# Side-Chain Changes in a Minibinder Against a Hydrogenase Maturation Factor

The surface that the binder covers belongs to the Ni,Fe-hydrogenase maturation factor of the Mvh operon, a bacterial protein. It is built mainly from two helical stretches and the loops beside them. The binder is a minibinder of 84 residues. Structures and binding effects in this chapter are all computed predictions, not experimental findings, and whether any design truly binds is unknown.

Target sequence: MKSLMATIIIGIGNPVLTDDSVGIKVARALAQRLPAQKDTVIRELSAGGLRLMEALEGFEHAIIIDAIVTEGGEAGSVYRLTPSDLAKTRNTCSAHDASLVDALELGKSLGLMLPHEIGIWAIEAGDVRTFSEELTGPVQAAVPRVVEAVIRRLNESAGLAA

Starting binder sequence: GKRPRVRFLARGFPAEEVKRLLERLAERFRRRGDRRAARLAPFLDEAIAEYDDSDDDDDEDRERRAEAFEQALELIQDFREEDQ

On the target, Leu50, Met53, Leu106 and Leu110 offer greasy contact. Glu54, Glu57, Asp102 and Glu105 supply negative charge, and Arg51 is a lone positive charge among them. In the starting model, the binder's Leu9 and Phe13 lie near target Asp102 and Leu106. Leu21 and Leu25 on helix 2 reach Leu110, as do Phe69, Leu73 and Ile76 on helix 4. Binder Arg20, Arg24 and Arg28 pair with target Glu54 and Glu57. Each variant below is compared with the parent sequence, meaning the best design so far.

## 1. Leu9Ile, Leu21Asp, Leu25Val and Arg80Leu

On the matter of Leu9Ile, Leu21Asp, Leu25Val and Arg80Leu together, binding is predicted to suffer badly, and the parent sequence stands. In the parent, Leu9 (helix 1) touches target Asp102, Glu105 and Leu106, Leu21 touches Glu54 and Leu110, Leu25 touches Leu110, and Arg80 (helix 4) lies against Gly111. The variant has no reliably modelled placement, so its new contacts cannot be read. A likely contributor is Asp21, which sets a negative charge near target Glu54.

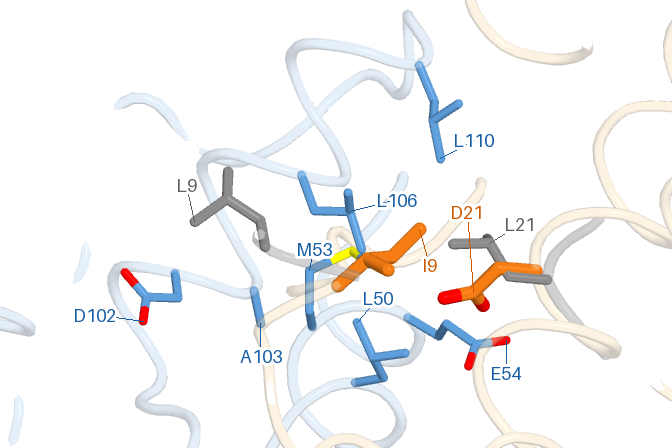
Leu9Ile and Leu21Asp laid onto the earlier design's pose, with the old side chains gray, the new ones orange, and target residues including Glu54, Asp102 and Leu110 blue. Dashes in these pictures mark polar contacts in a single prediction; the text goes by what most predictions agree on, which may be fewer bonds.

## 2. Val6Lys, Ile76Phe and Arg80His

Affinity for the target after Val6Lys, Ile76Phe and Arg80His is predicted to be reduced, and the parent sequence is retained. Val6 on helix 1 only grazes target Ser109, while on helix 4 Ile76 sits against Leu110 and Arg80 against Gly111. The model does not place the variant with confidence. Phenylalanine is bulkier than isoleucine and may fit poorly beside Leu110, but the three changes cannot be separated.

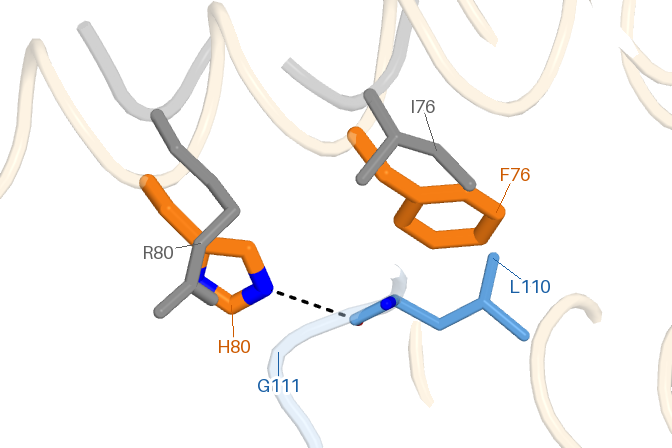
Close-up of Arg80His and Ile76Phe with target Leu110 and Gly111.

## 3. Leu21Glu and Arg24Gln

Leu21Glu and Arg24Gln in the binder make a variant that is likely a much poorer binder than the parent sequence, which is kept. Both positions are on helix 2. Leu21 packs against target Glu54 and Leu110, and Arg24 forms salt bridges with Glu54 and Glu57. No dependable pose shows what replaces these contacts. The probable problem is charge: the variant gains an acid and loses a base opposite two target acids.

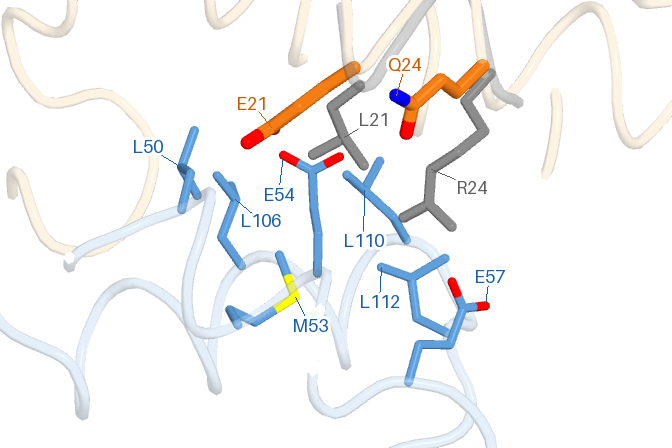
Leu21Glu and Arg24Gln laid onto the earlier design's pose, near target Glu54, Glu57 and Leu110.

## 4. Gly12Leu, Leu25Arg and Arg80Val

On the matter of Gly12Leu, Leu25Arg and Arg80Val, binding is predicted to be essentially unaffected, and the parent sequence does not change. Gly12, in a loop, has no steady target contact, whereas Leu12 rests on Asp102. Leu25 packs on Leu110; Arg25 instead hydrogen-bonds to the backbone of Leu110 and packs on Leu112. Arg80 gives up its contact with Gly111 on becoming valine, and the unchanged Leu21 gains Met53. These gains and losses may roughly cancel.

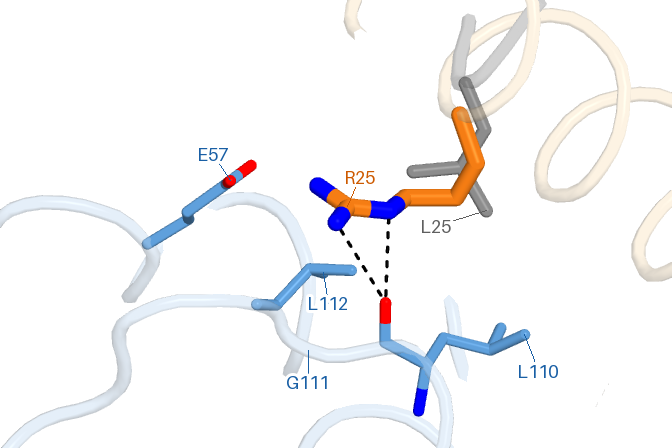
Close-up of Leu25Arg with target Glu57, Leu110, Gly111 and Leu112.

## 5. Glu16Gly and Glu17Asp

Affinity for the target after Glu16Gly and Glu17Asp is predicted to be improved, so this variant becomes the parent sequence. Both residues lie near the start of helix 2. Position 16 has no steady target contact before or after the change. Glu17 only skims target Leu50, while Asp17 packs on Leu50 and Arg51 and forms a salt bridge with Arg51. That new pairing of opposite charges is the likeliest reason, although the share owed to Gly16 is unresolved.

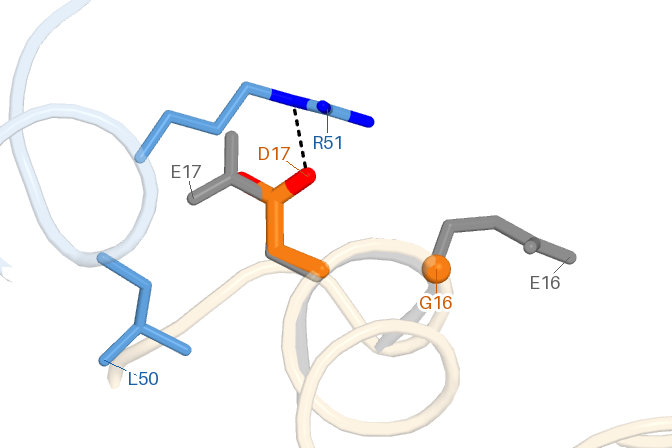
Close-up of Glu17Asp and Glu16Gly with target Leu50 and Arg51.

## 6. Phe13Gln and Leu25Ile

Phe13Gln and Leu25Ile in the binder give what is likely a poorer binder than the parent sequence, which is carried on. Phe13, in the loop before helix 2, covers target Gly49, Leu50, Ser99, Asp102, Ala103 and Leu106. Gln13 keeps only Leu50. Ile25 holds the contact with Leu110 that Leu25 makes. The more probable cause is therefore the polar glutamine, which covers much less of this surface than the aromatic ring.

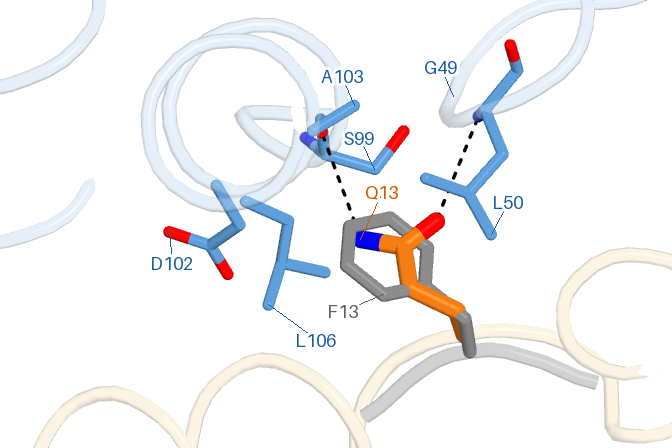
Close-up of Phe13Gln with target Leu50, Asp102, Ala103 and Leu106.

## 7. Asp17Gly, Phe69Leu and Arg80Glu

On the matter of Asp17Gly, Phe69Leu and Arg80Glu, binding is predicted to suffer heavily, and the parent sequence remains. Asp17 holds target Arg51 by a salt bridge, Phe69 on helix 4 packs on Leu106 and Leu110, and Arg80 touches Gly111. The variant's own contacts are not reliably modelled. Glycine has no side chain to pair with Arg51, which is one plausible reason among three simultaneous changes.

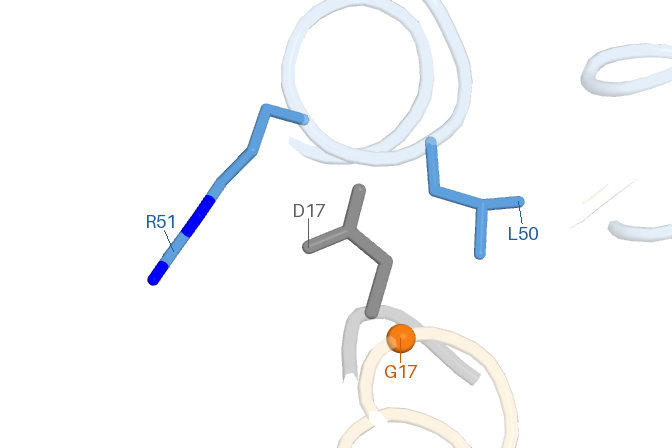
Close-up of Asp17Gly with target Leu50 and Arg51.

## 8. Leu21Val and Arg28His

Affinity for the target after Leu21Val and Arg28His is predicted to be greatly reduced, leaving the parent sequence in place. Leu21 lies against target Glu54 and Leu110, and Arg28, further along helix 2, forms a salt bridge with Glu57. The model offers no firm pose for the variant. Valine is smaller than leucine and probably fills less of the greasy contact, though the loss of arginine may matter as much.

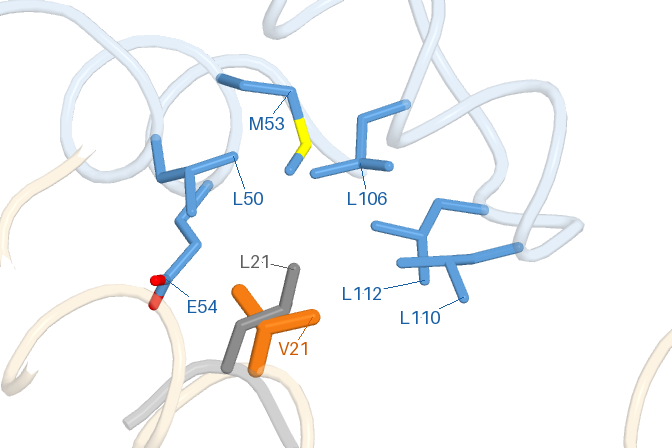
Close-up of Leu21Val with target Met53, Glu54, Leu106 and Leu110.

## 9. Phe13Tyr and Phe69Tyr

Phe13Tyr and Phe69Tyr in the binder yield what is likely a far poorer binder than the parent sequence, which is not replaced. Phe13 spans the target surface from Gly49 and Leu50 to Leu106, and Phe69 packs on Leu106 and Leu110. Where the tyrosines would settle is uncertain in the model. Each change adds a polar hydroxyl to a ring in a largely greasy setting, a likely cost, but the two positions are not tested apart.

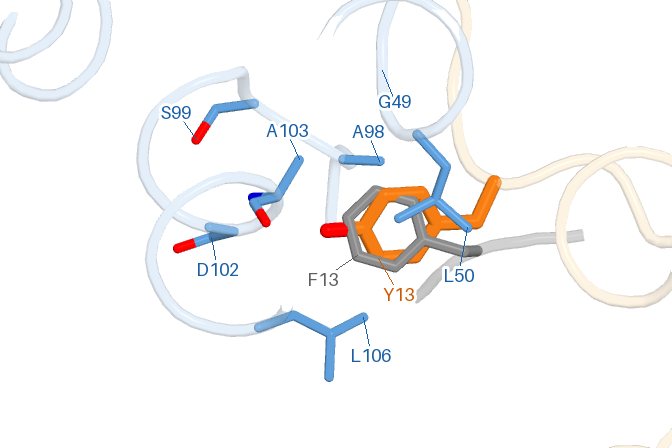
Close-up of Phe13Tyr with target Leu50, Ser99, Asp102 and Leu106.

## 10. Phe13Met, Arg20Phe, Leu21Tyr and Arg28Tyr

On the matter of Phe13Met, Arg20Phe, Leu21Tyr and Arg28Tyr, binding is predicted to suffer severely, and the parent sequence holds. Arg20 forms a salt bridge with target Glu54 despite lying close to the like charge of Arg51, and Arg28 pairs with Glu57. Phe13 and Leu21 supply greasy contact. No trustworthy pose follows the change. Removing two positive charges that face target acids is a reasonable explanation, but not an isolated one.

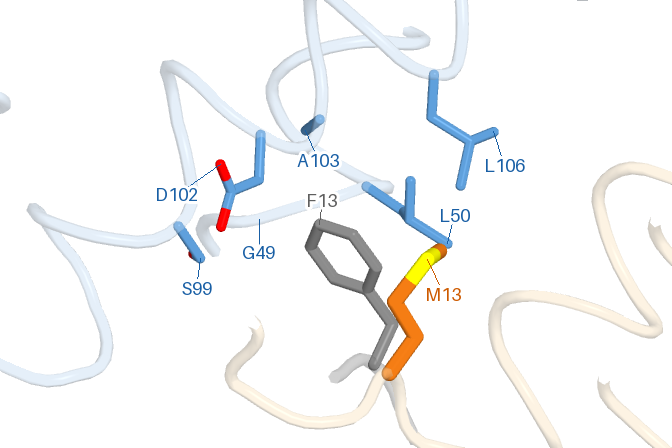
Phe13Met laid onto the earlier design's pose, near target Leu50, Asp102, Ala103 and Leu106.

## 11. Asp17Gln, Leu25Phe and Arg28Lys

Affinity for the target after Asp17Gln, Leu25Phe and Arg28Lys is predicted to be reduced, and the parent sequence persists. Gln17 still packs on target Leu50 and Arg51 and hydrogen-bonds to the backbone of Leu50, but the salt bridge with Arg51 is gone. Phe25 keeps Leu110 and adds Leu112. Lys28 loses the steady contact that Arg28 has with Glu57, while Arg5 comes to pack on Glu105. Lost charge pairing probably outweighs the added greasy contact.

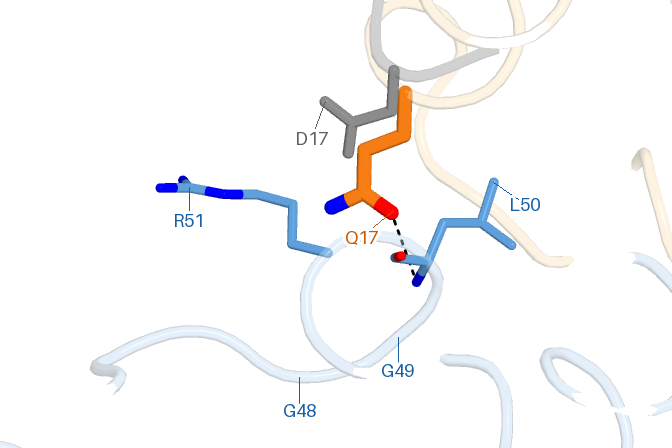
Close-up of Asp17Gln with target Gly48, Gly49, Leu50 and Arg51.

## 12. Arg5His, Leu21Phe, Arg28Lys and Leu44Ile

Arg5His, Leu21Phe, Arg28Lys and Leu44Ile in the binder produce what is likely a poorer binder than the parent sequence, which is preserved. Phe21 touches target Met53, Glu54, Leu110 and Leu112, more than Leu21 does, and Lys28 keeps the salt bridge with Glu57. Position 44, on helix 3, touches nothing steadily in either form. His5, however, loses the salt bridge that Arg5 on helix 1 makes with Glu105, a plausible cost. Phe13, Asp17 and Leu25 also each lose a contact.

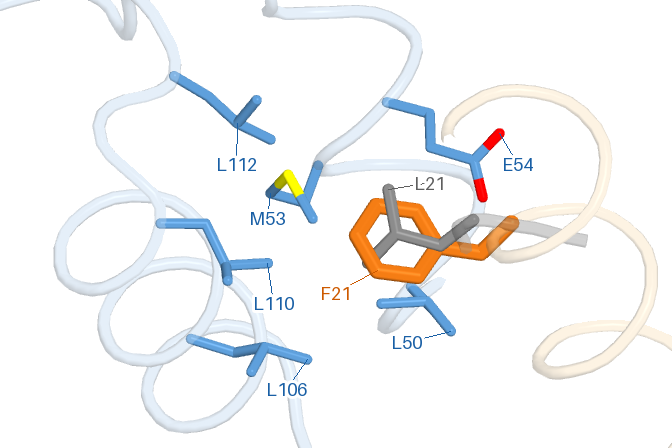
Close-up of Leu21Phe with target Met53, Glu54, Leu110 and Leu112.

## 13. Asp17Tyr, Arg28Asn and Gln77Thr

On the matter of Asp17Tyr, Arg28Asn and Gln77Thr, binding is predicted to suffer greatly, and the parent sequence stays current. Asp17 pairs with target Arg51, Arg28 pairs with Glu57, and Gln77 on helix 4 just reaches Ser109. The variant's placement is too uncertain to describe. Neither tyrosine nor asparagine carries the charge it replaces, so the loss of both salt bridges is a likely cause.

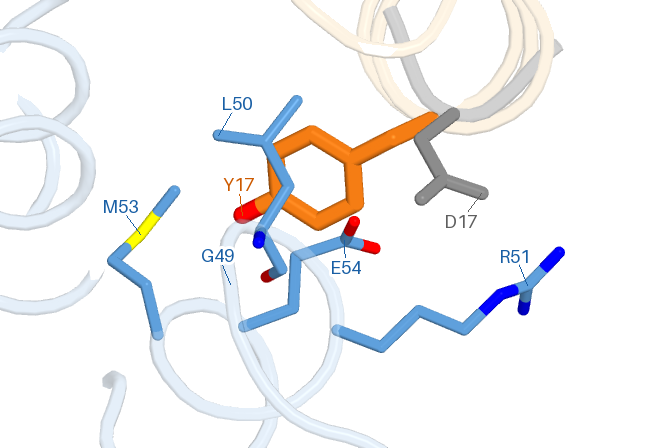
Asp17Tyr laid onto the earlier design's pose, near target Leu50, Arg51 and Glu54.

## 14. Val6Gly, Ala10Val, Arg20Lys and Leu21Tyr

Affinity for the target after Val6Gly, Ala10Val, Arg20Lys and Leu21Tyr is predicted to be strongly reduced, and the parent sequence is unaltered. Val6 packs on target Ser109, Ala10 brushes Leu106, Arg20 pairs with Glu54, and Leu21 packs on Glu54 and Leu110. The model settles on no clear pose. Lysine retains the positive charge at position 20, so a better suspect is Tyr21, whose hydroxyl may sit badly among greasy neighbours.

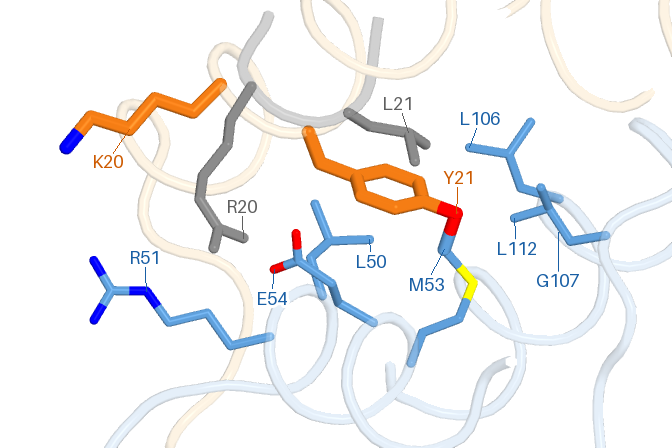
Close-up of Leu21Tyr and Arg20Lys with target Leu50, Arg51, Met53 and Glu54.

## 15. Gly12Leu, Leu21Phe, Leu25Gln and Arg80Val

Gly12Leu, Leu21Phe, Leu25Gln and Arg80Val in the binder create what is likely a better binder than the parent sequence, and the variant takes over that role. Phe21 reaches target Leu50, Met53, Glu54, Leu106 and Leu110. Leu12 packs on Asp102, and Val80 on Leu110 and Gly111. Gln25 merely grazes Leu112, and Arg28 exchanges its salt bridge with Glu57 for a hydrogen bond to the backbone of Leu110. The wider greasy contact probably helps, but no single change can claim the gain.

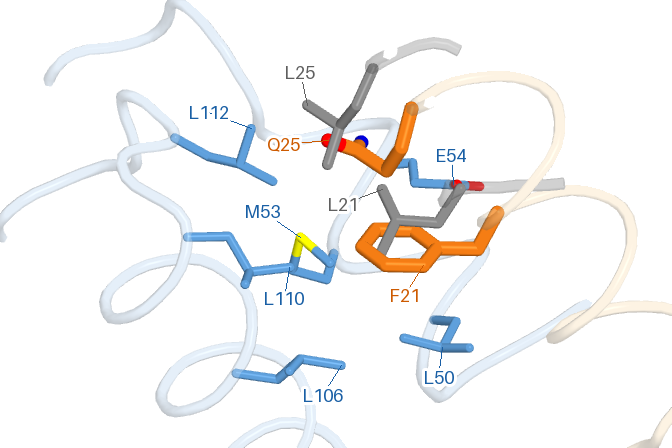
Close-up of Leu21Phe and Leu25Gln with target Leu50, Met53, Leu106 and Leu110.

## 16. Arg5His, Arg28Lys and Arg35Pro

On the matter of Arg5His, Arg28Lys and Arg35Pro, binding is predicted to suffer, and the parent sequence continues. His5 again lacks the salt bridge that Arg5 makes with target Glu105, which is the likeliest cost. Lys28 pairs with Glu57 in place of Arg28's hydrogen bond to the backbone of Leu110. Position 35, on helix 3, has no steady contact either way, and Val80 loses Leu110.

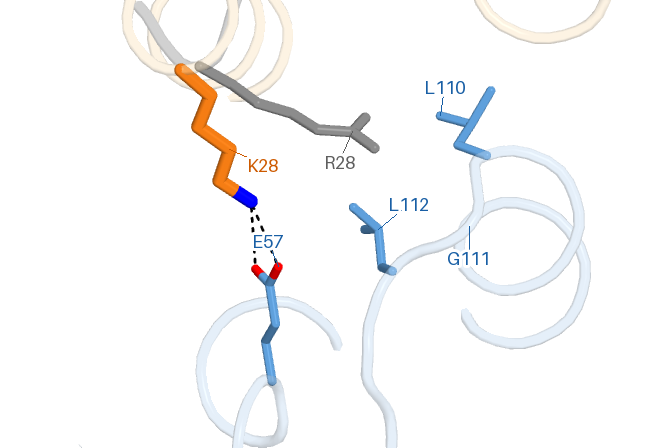
Close-up of Arg28Lys with target Glu57, Leu110, Gly111 and Leu112.

## 17. Arg35Pro, Asp55Gly and Gln77Leu

Affinity for the target after Arg35Pro, Asp55Gly and Gln77Leu is predicted to be improved, and the variant becomes the parent sequence. Leu77 gives up Gln77's hydrogen bond to target Ser109 but still packs on Ser109 and Leu110. A greasy side chain probably suits Leu110 better. Positions 35 and 55, the latter in a loop, make no steady contact before or after, so the contacts cannot show whether they contribute.

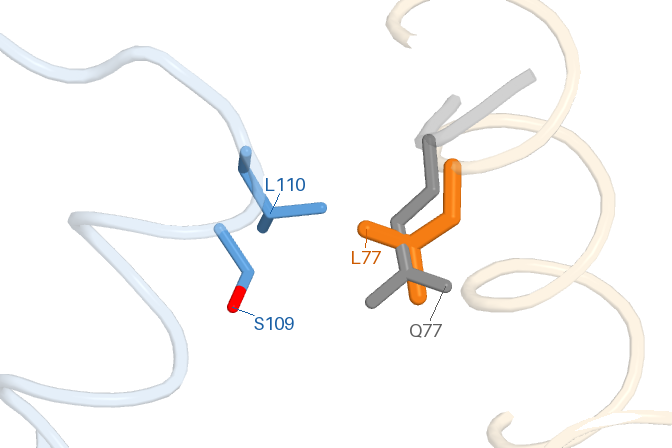
Close-up of Gln77Leu with target Ser109 and Leu110.

## The resulting design

This last variant is the overall best, and is predicted to bind far better than the starting design.

Final binder sequence: GKRPRVRFLARLFPAGDVKRFLERQAERFRRRGDPRAARLAPFLDEAIAEYDDSGDDDDEDRERRAEAFEQALELILDFVEEDQ

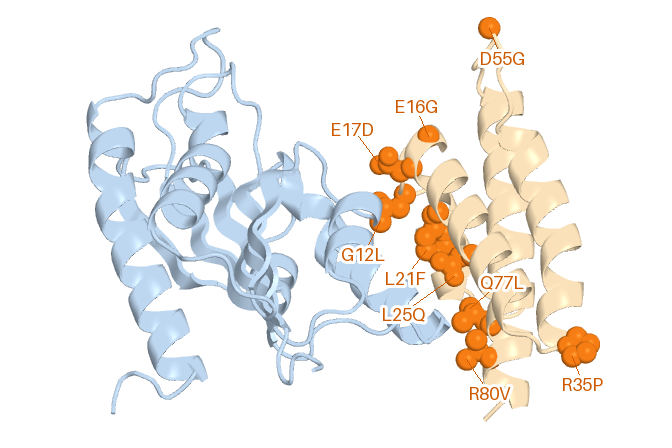
The whole final complex, with the target pale blue, the binder pale orange, and the side chains that differ from the start shown as orange spheres.

## What this target wants from a binder

The predictions favor a greasy core bordered by matched charges. At position 21, a large, non-polar side chain is favored: phenylalanine is in the final design, although it also occurs in one weaker variant, while aspartate, glutamate, valine and tyrosine appear only in variants predicted to be much worse. Phenylalanine is the safest choice at 13, since glutamine, tyrosine and methionine all accompany losses. On helix 4, Leu73, Ile76, Leu77 and Val80 together present a greasy face to target Leu110.

Around this core, the predictions favor positive side chains at 5, 20 and 24, facing target Asp102, Glu105 and Glu54, and aspartate at 17, beside Arg51. Replacing Arg28 never coincides with a gain, yet its contact is not a steady feature of the final model. Position 25 is more forgiving, since arginine and glutamine both occur in variants that hold or gain ground.

What to avoid is an acid near Glu54, the loss of arginine at 5, and polar groups within the greasy core. Nearly all these lessons come from changes made together, so they are best taken as leanings to be tested one position at a time.